# Fitting a helical minibinder to a DUF6973 protein

The surface covered by this binder is a loop and its flanking helices, a largely hydrophobic patch with charged residues nearby. It belongs to a DUF6973 domain-containing protein from Cloacibacterium sp.

Target sequence: MKKLFTIIRIIFLNLKRLSFISLFKLFYAVFSHPLFSVQTLWATAKTYAISEKLFPVTHSTDGEGNAFRHALWNCLIMMYCCKISSPNKSLIWTEKITNLHEELFPNEELQTKMDLHNNEIGRQYFMKLLPGIHRQFFETSFFVDKLLELTKNIKTLENLNQNLGFELVKLEEKRETLG

Starting binder: SELARQREIYQGYLRSLRARWERLQGASAGARERFRRRFELKLAWAREKWADNPEILALVEREFGELRAEMQ

Modelled complex:
């Protein structure tokens, strides 16, 4: 109850910040896929809770906790949506809704590249498991364990032309002395 | 190789299932039995999936069999 009320309040505060065109895009996506939207809401809440617990400092920065959060977010959207739909439909939706999030809350170009890449890593990892693991047999802890492993080997994204593999990326933290 | 990839996947998956089983030691007999039934469904699906691949099927039988024996 308390967590659900907090989530609803956060959603309302962010909705007040959106332009009319952005609100239209959001409502169109939600009304076109109401069940996927509910699953995405649960995935988002769970991702936030786990990321805050494991990375209380960096989950809301450009650091390793942020990278973990974006990848986990995509894994959990896939997991919940795959319980009610096919992997391909779930993948299309997950990419669509997470790309929409980046559009609605724009960042600097390098931050956007980082976030889109880490989102894609989460989706890629989920899809790699499907030949051997049935789409309804996943558990949150399985993704957390793997993503913590990837986080240990996190790479720094330094420029827009950098080639990236199957790895999470972060940005260098701005130094206070550099101003 | 495909076998090496599936070995890594199944070893990680069964490690997660084993951890879940260990947490259920204090749970009700019903919760433990539900886990066993769901475990058998997972094994049955993996057997069907890899029925035409003897190497991966052997991997599945070994990894699932180790945990299955612990649950009996």
């Amino acid at each position: 109850m308390k967590k659900l009320f907090t989530i609803i309040r956060i959603i309302f505060l962010n909705l007040k910040r959106l332009s009319f065109i952005s609100l239209f895009k959001l409502f169109y996506a939600v009304f076109s896929h109401p069940l996927f939207s509910v699953q995405t809401l649960w995935a988002t809440a769970k991702t936030y809770a786990i990321s805050e617990k494991l990375f209380p400092v960096t989950h809301s920065t450009d650091g390793e906790g942020n990278a973990f959060r974006h990848a986990l977010w995509n894994c959990l959207i896939m997991m919940y949506c795959c319980k009610i739909s096919s992997p391909n439909k779930s993948l299309i939706w997950t990419e669509k809704i997470t790309n929409l999030h980046e559009e609605l809350f724009p960042n600097e170009e390098l931050q956007t590249k980082m976030d889109l890449h880490n989102n894609e890593i989460g989706r890629q990892y989920f899809m790699k498991l499907l030949p051997g693991i049935h789409r309804q047999f996943f558990e949150t802890s399985f993704f957390v364990d793997k993503l913590l492993e990837l986080t240990k080997n996190i790479k720094t994204l330094e420029n827009l032309n950098q080639n990236l593999g199957f790895e999470l990326v972060k940005l260098e933290e701005k130094r206070e002395t550099l101003g | 190789s495909e076998l090496a990839r599936q070995r890594e996947i199944y070893q990680g998956y069964l490690r997660s299932l084993r951890a879940r089983w260990e947490r259920l030691q204090g749970a009700s007999a019903g919760a433990r039995e539900r886990f066993r039934r769901r475990f058998e469904l997972k094994l049955a699906w993996a057997r069907e999936k890899w029925a035409d691949n003897p190497e991966i099927l052997a991997l599945v039988e070994r990894e699932f069999g180790e945990l299955r024996a612990e649950m009996q």

The binder's first two helices faced the target. It had 72 residues, so any higher residue number below belongs to the target. Every structure and outcome here was computed, not measured in a laboratory. Each trial altered the parent, meaning the best design so far, which stayed in place unless a variant beat it.

## 1. S16F/W50Y

The predicted effect of S16F/W50Y on binding was unfavorable. Ser16 in helix 1 had rested against the target's Phe142, and Trp50 in helix 2 against Gly132. One side chain grew and the other shrank, but the variant had no reliable placement to show which mattered.

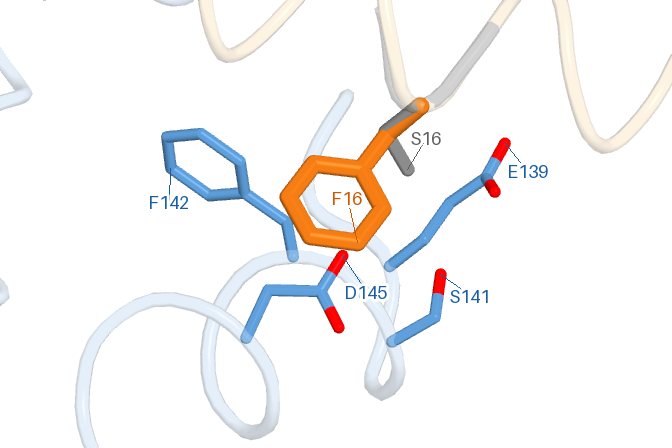
S16F overlaid on the parent's pose near Ser141 and Phe142, with the old side chain gray, the new one orange and target residues blue. Each close-up shows one of several predicted models, with close polar atoms joined by dashes; a bond that most other predictions lack is treated as absent in the text.

## 2. A46L

Relative to the parent, A46L made the predicted interaction weaker. Ala46 in helix 2 had no consistent target contact. With the larger leucine, the binder's position became uncertain, and the contacts offered no explanation.

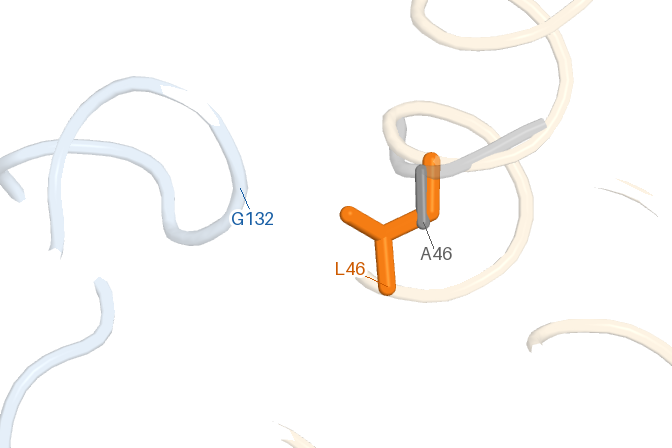
A46L overlaid on the parent's pose beside target Gly132.

## 3. Q6E/Y13A/L17A/L41V

Think of Q6E/Y13A/L17A/L41V as a downgrade to predicted binding. Tyr13 had packed against the target's Ile133 and Phe142 and hydrogen-bonded to the Phe137 backbone, while the other three residues only grazed the surface. Losing that ring was a plausible cause, though untested alone, and no dependable pose emerged.

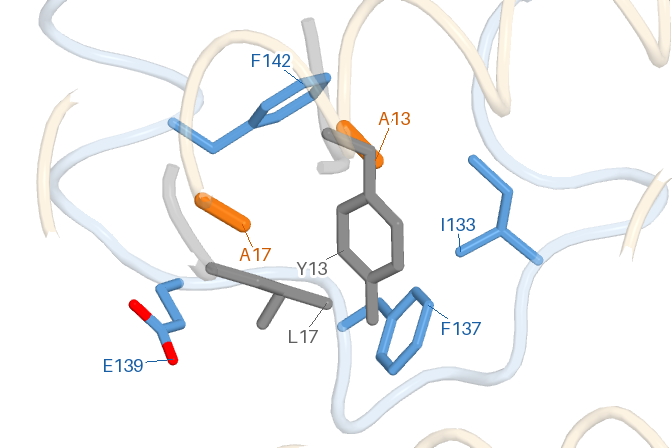
Y13A and L17A with target Ile133, Phe137, Glu139 and Phe142.

## 4. Y10N

Here Y10N lowered predicted binding and left the docking uncertain. Tyr10 in helix 1 had lain against the target's Gly132 and hydrogen-bonded to its backbone. Glycine leaves the backbone exposed for a ring to cover, and asparagine probably lacked the necessary reach and area.

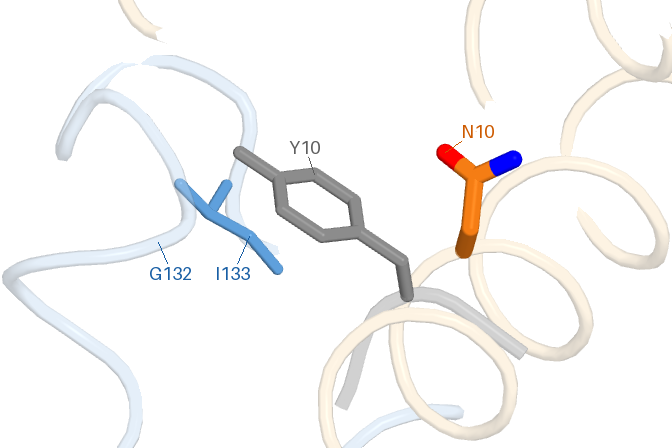
Y10N beside target Gly132 and Ile133.

## 5. K42Y

K42Y had essentially no effect on predicted binding, so it was not kept. Lys42 in helix 2 had packed on the target's Phe137. Tyrosine did too, also reaching Ile133 and hydrogen-bonding to the Gly132 backbone. However, Trp45 lost Phe137 and Trp50 lost Gly132, which may have cancelled the gain.

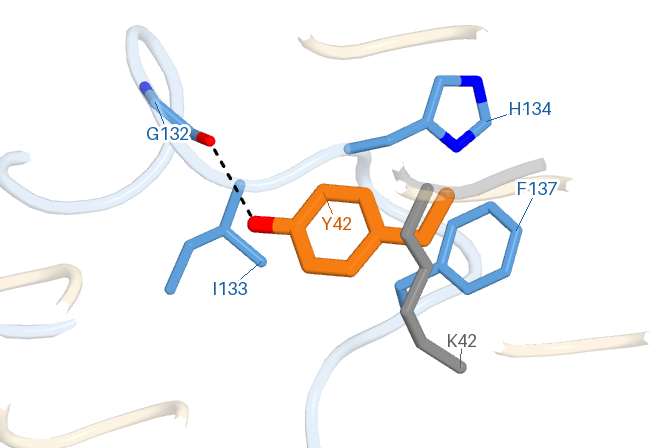
K42Y with target Gly132, Ile133, His134 and Phe137.

## 6. E8F/I9L/Y13F/L17G

Compared with the parent, E8F/I9L/Y13F/L17G weakened the modelled interaction. It removed the charge pairing Glu8 with the target's Lys146, reshaped Ile9 against Leu129 and Ile133, deleted Tyr13's hydroxyl and put a helix-loosening glycine in helix 1. Any of these could explain the absence of a trustworthy pose.

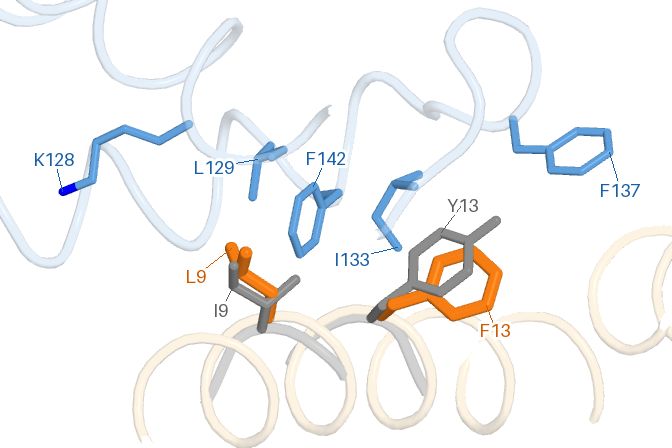
I9L and Y13F overlaid on the parent's pose near target Leu129, Ile133, Phe137 and Phe142.

## 7. Q6E/I9E

Q6E/I9E amounted to a predicted downgrade. Gln6 had only brushed the target's Pro131 and Gly132, whereas Ile9 had sat against Leu129 and Ile133. Burying a charge among such hydrophobic side chains is costly, making I9E the likelier cause, but the unsettled pose could not confirm it.

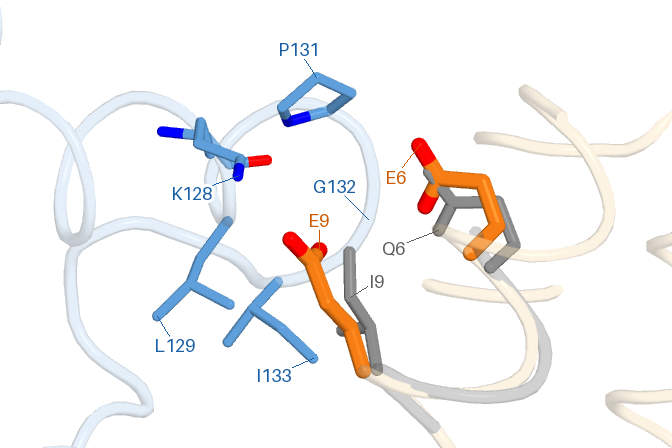
I9E and Q6E overlaid on the parent's pose near target Leu129, Pro131, Gly132 and Ile133.

## 8. Y13P

Y13P lowered expected binding, with no convincing placement. Proline removed the ring that had met the target's Ile133 and Phe142. Lacking a backbone amide hydrogen, it may also have distorted helix 1.

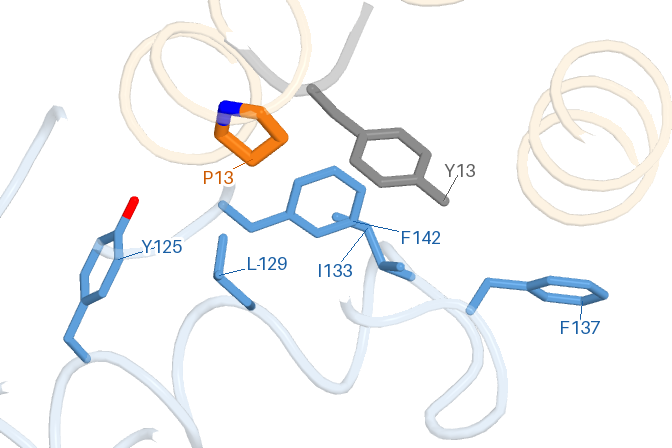
Y13P with target Ile133, Phe137 and Phe142.

## 9. G12L/S16F/L41Q/K42Q

The predicted effect of G12L/S16F/L41Q/K42Q was favorable, and this variant became the parent. Gly12 had scarcely reached the target's Phe142, but leucine packed against it and Tyr125. Phe16 kept serine's contact with Phe142 and added Ser141. In helix 2, Gln41 settled on Phe137, which leucine had only grazed, and Gln42 retained lysine's contact there.

Elsewhere, Glu8 switched its salt bridge from Lys146 to Lys128, which Ile9 now also touched, and Trp50 loosened from Gly132. Fuller hydrophobic coverage plausibly helped, although no substitution could be credited individually.

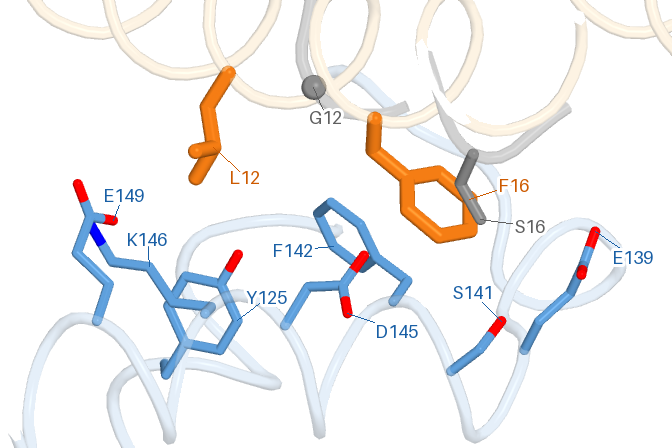
S16F and G12L with target Tyr125, Ser141 and Phe142.

## 10. Y10I/R15Q/F16I/Q42R

Relative to the new parent, Y10I/R15Q/F16I/Q42R made the predicted interaction far weaker. Isoleucines replaced the rings on the target's Gly132 and Phe142, Arg15 gave up the charge that paired with Glu149, and position 42 gained a charge beside Phe137. Lost aromatic packing may have hurt, but no reliable pose separated these effects.

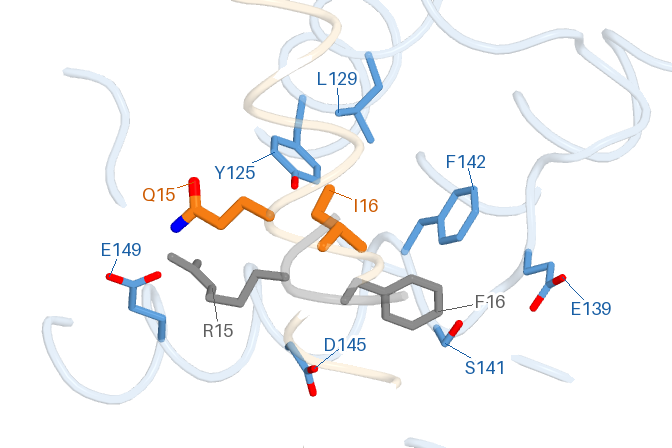
F16I and R15Q with target Ser141, Phe142, Asp145 and Glu149.

## 11. W50Y

Think of W50Y as a step down in predicted binding. Trp50 had skimmed the target's Pro131 and Gly132. Tyrosine packed on Gly132, and both it and Lys49 hydrogen-bonded to the Pro131 backbone. Yet Glu8 lost Lys128, Leu12 lost Tyr125 and Trp45 lost Phe137, suggesting that the local gains cost a better overall fit.

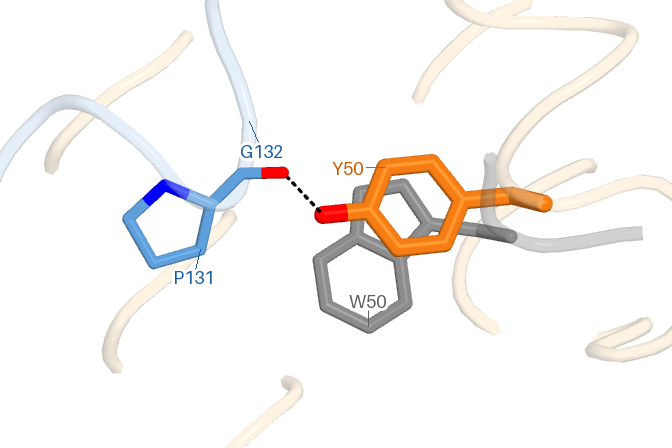
W50Y beside target Pro131 and Gly132.

## 12. R15Q

Here R15Q kept predicted binding about steady and was not adopted. Arg15's salt bridge with the target's Glu149 disappeared, and glutamine found no lasting partner. That pair apparently contributed little, as is common when water competes for surface charges.

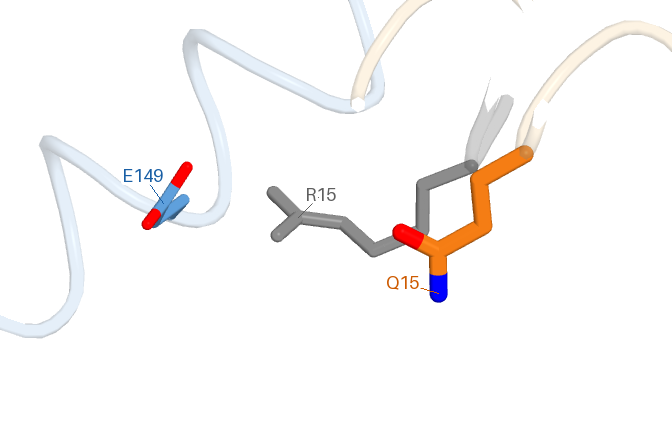
R15Q with target Glu149.

## 13. E8Q

E8Q had an unfavorable effect on predicted binding. Glutamine, similar in size but neutral, lost Glu8's salt bridge to the target's Lys128, and Tyr13's hydrogen bond to the Phe137 backbone also vanished. In this parent, the charge may have helped position helix 1.

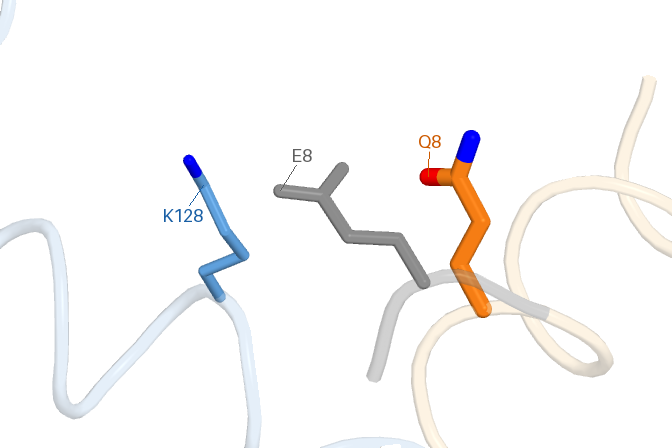
E8Q with target Lys128.

## 14. A46L/N53D

Against the parent, A46L/N53D made the modelled interaction far stronger, and both substitutions were carried forward. Leu46 packed on the target's Gly132, where alanine had made no stable contact. Position 53, in a binder loop, had no steady target contact before or after.

Ile9 also reached Gly132, and Arg15 paired with Asp145. The gain came despite Glu8 and Ile9 leaving Lys128, Tyr10 losing its hydrogen bond, and Arg38 approaching the like-charged Lys83. Since A46L had fared worse in trial 2, its value probably depended on Asp53 or the trial 9 substitutions.

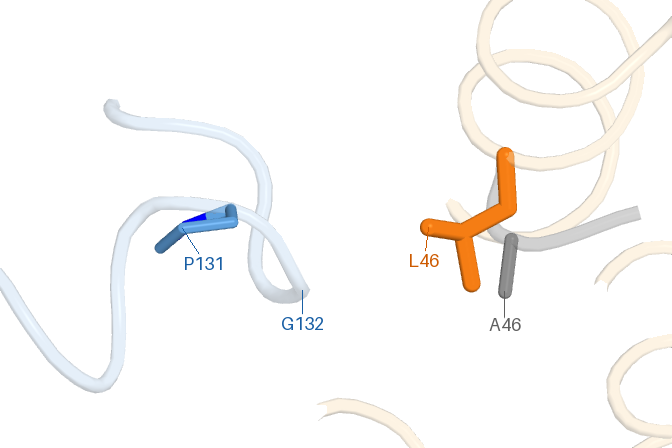
A46L beside target Pro131 and Gly132.

## 15. L17K

L17K was an upgrade to predicted binding and became the parent. Leu17 in helix 1 had no persistent contact, but lysine formed a salt bridge with the target's Glu139, taking over from Arg20. Gln6 also gained a hydrogen bond to the Pro131 backbone. Lysine may have been better placed than Arg20 to meet this acid.

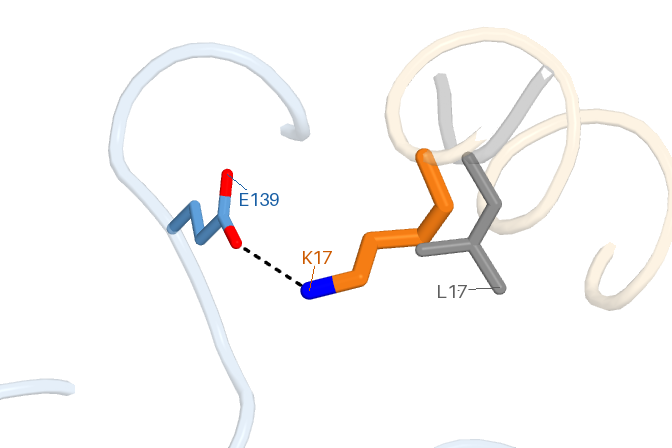
L17K with target Glu139.

## 16. L46A

L46A sharply lowered predicted binding. Alanine lost leucine's packing on the target's Gly132, Gln6 and Lys49 lost their hydrogen bonds to Pro131, and Leu12 left Leu129. New contacts from Tyr10, Phe16 and Trp45 did not compensate. This reversal isolated Leu46 as important in this parent, perhaps because it seated the binder against the loop.

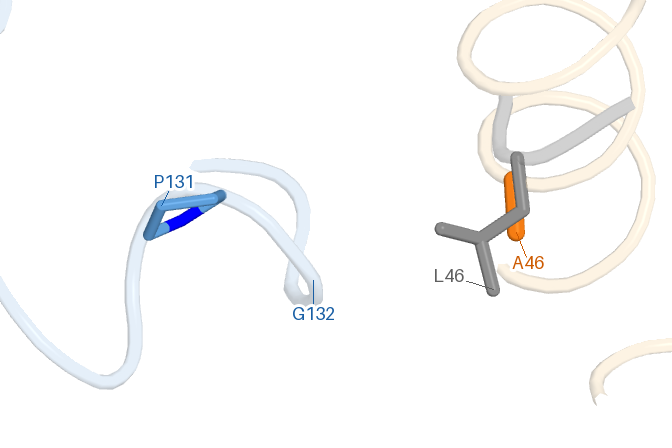
L46A beside target Pro131 and Gly132.

## 17. Y13W/R38Y/L46I/K49R

The predicted effect of Y13W/R38Y/L46I/K49R was strongly unfavorable. All four positions had touched the target: Tyr13 at Ile133 and Phe142, Arg38 at Phe137, Leu46 at Gly132 and Lys49 at Pro131. Bulkier or differently branched side chains may have fitted poorly, but no credible pose identified a cause.

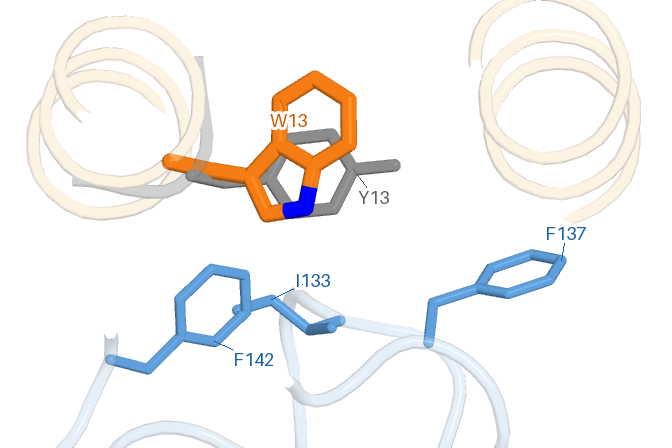
Y13W with target Ile133, Phe137 and Phe142.

## 18. R38L/L46H

Relative to the parent, R38L/L46H made the expected interaction far weaker, and the placement became uncertain. Leucine shortened the side chain lying on the target's Phe137, while histidine put a polar ring where Leu46 had met Gly132. Trial 16 made the loss of Leu46 a reasonable suspect, without clearing R38L.

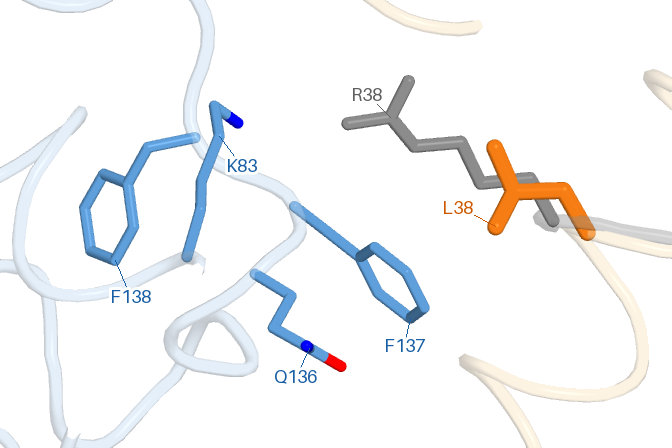
R38L overlaid on the parent's pose near target Lys83, Gln136 and Phe137.

## What this target wants from a binder

The best design came from trial 15 and carried G12L/S16F/L17K/L41Q/K42Q/A46L/N53D. Its interface was confidently modelled, and its predicted binding far exceeded the starting design's.

Final binder: SELARQREIYQLYLRFKRARWERLQGASAGARERFRRRFEQQLAWLREKWADDPEILALVEREFGELRAEMQ

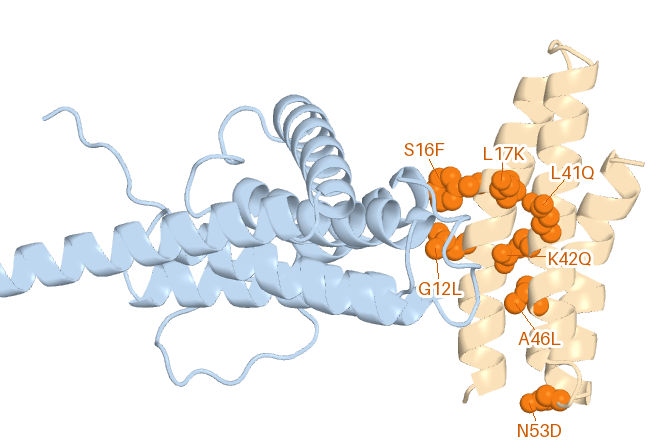
The final complex, with the target pale blue, the binder pale orange and side chains changed from the start as orange spheres.

On helix 1, the predictions favored hydrophobic and aromatic side chains: Ile9 and Leu12 against the target's Leu129, Tyr13 against Ile133 and Phe142, and Phe16 against Ser141 and Phe142. Only Tyr13 among these was substituted alone. A positive charge at position 17 suited Glu139.

Around the target loop, they favored Tyr10 and, in the final background, Leu46 on Gly132, with Trp45 spanning Gly132 to His134. Gln6, Gln42 and Lys49 supplied hydrogen bonds to the loop backbone, while Arg38, Gln41 and Gln42 covered Phe137.

They disfavored asparagine at position 10, proline at 13, tyrosine at 50 and shrinking Leu46 in the final design. A charge at position 9 was also suspect. Salt bridges varied in value: neutralizing Glu8 hurt in one parent, while neutralizing Arg15 changed little. A new local contact was no guarantee of better predicted binding when others were lost elsewhere.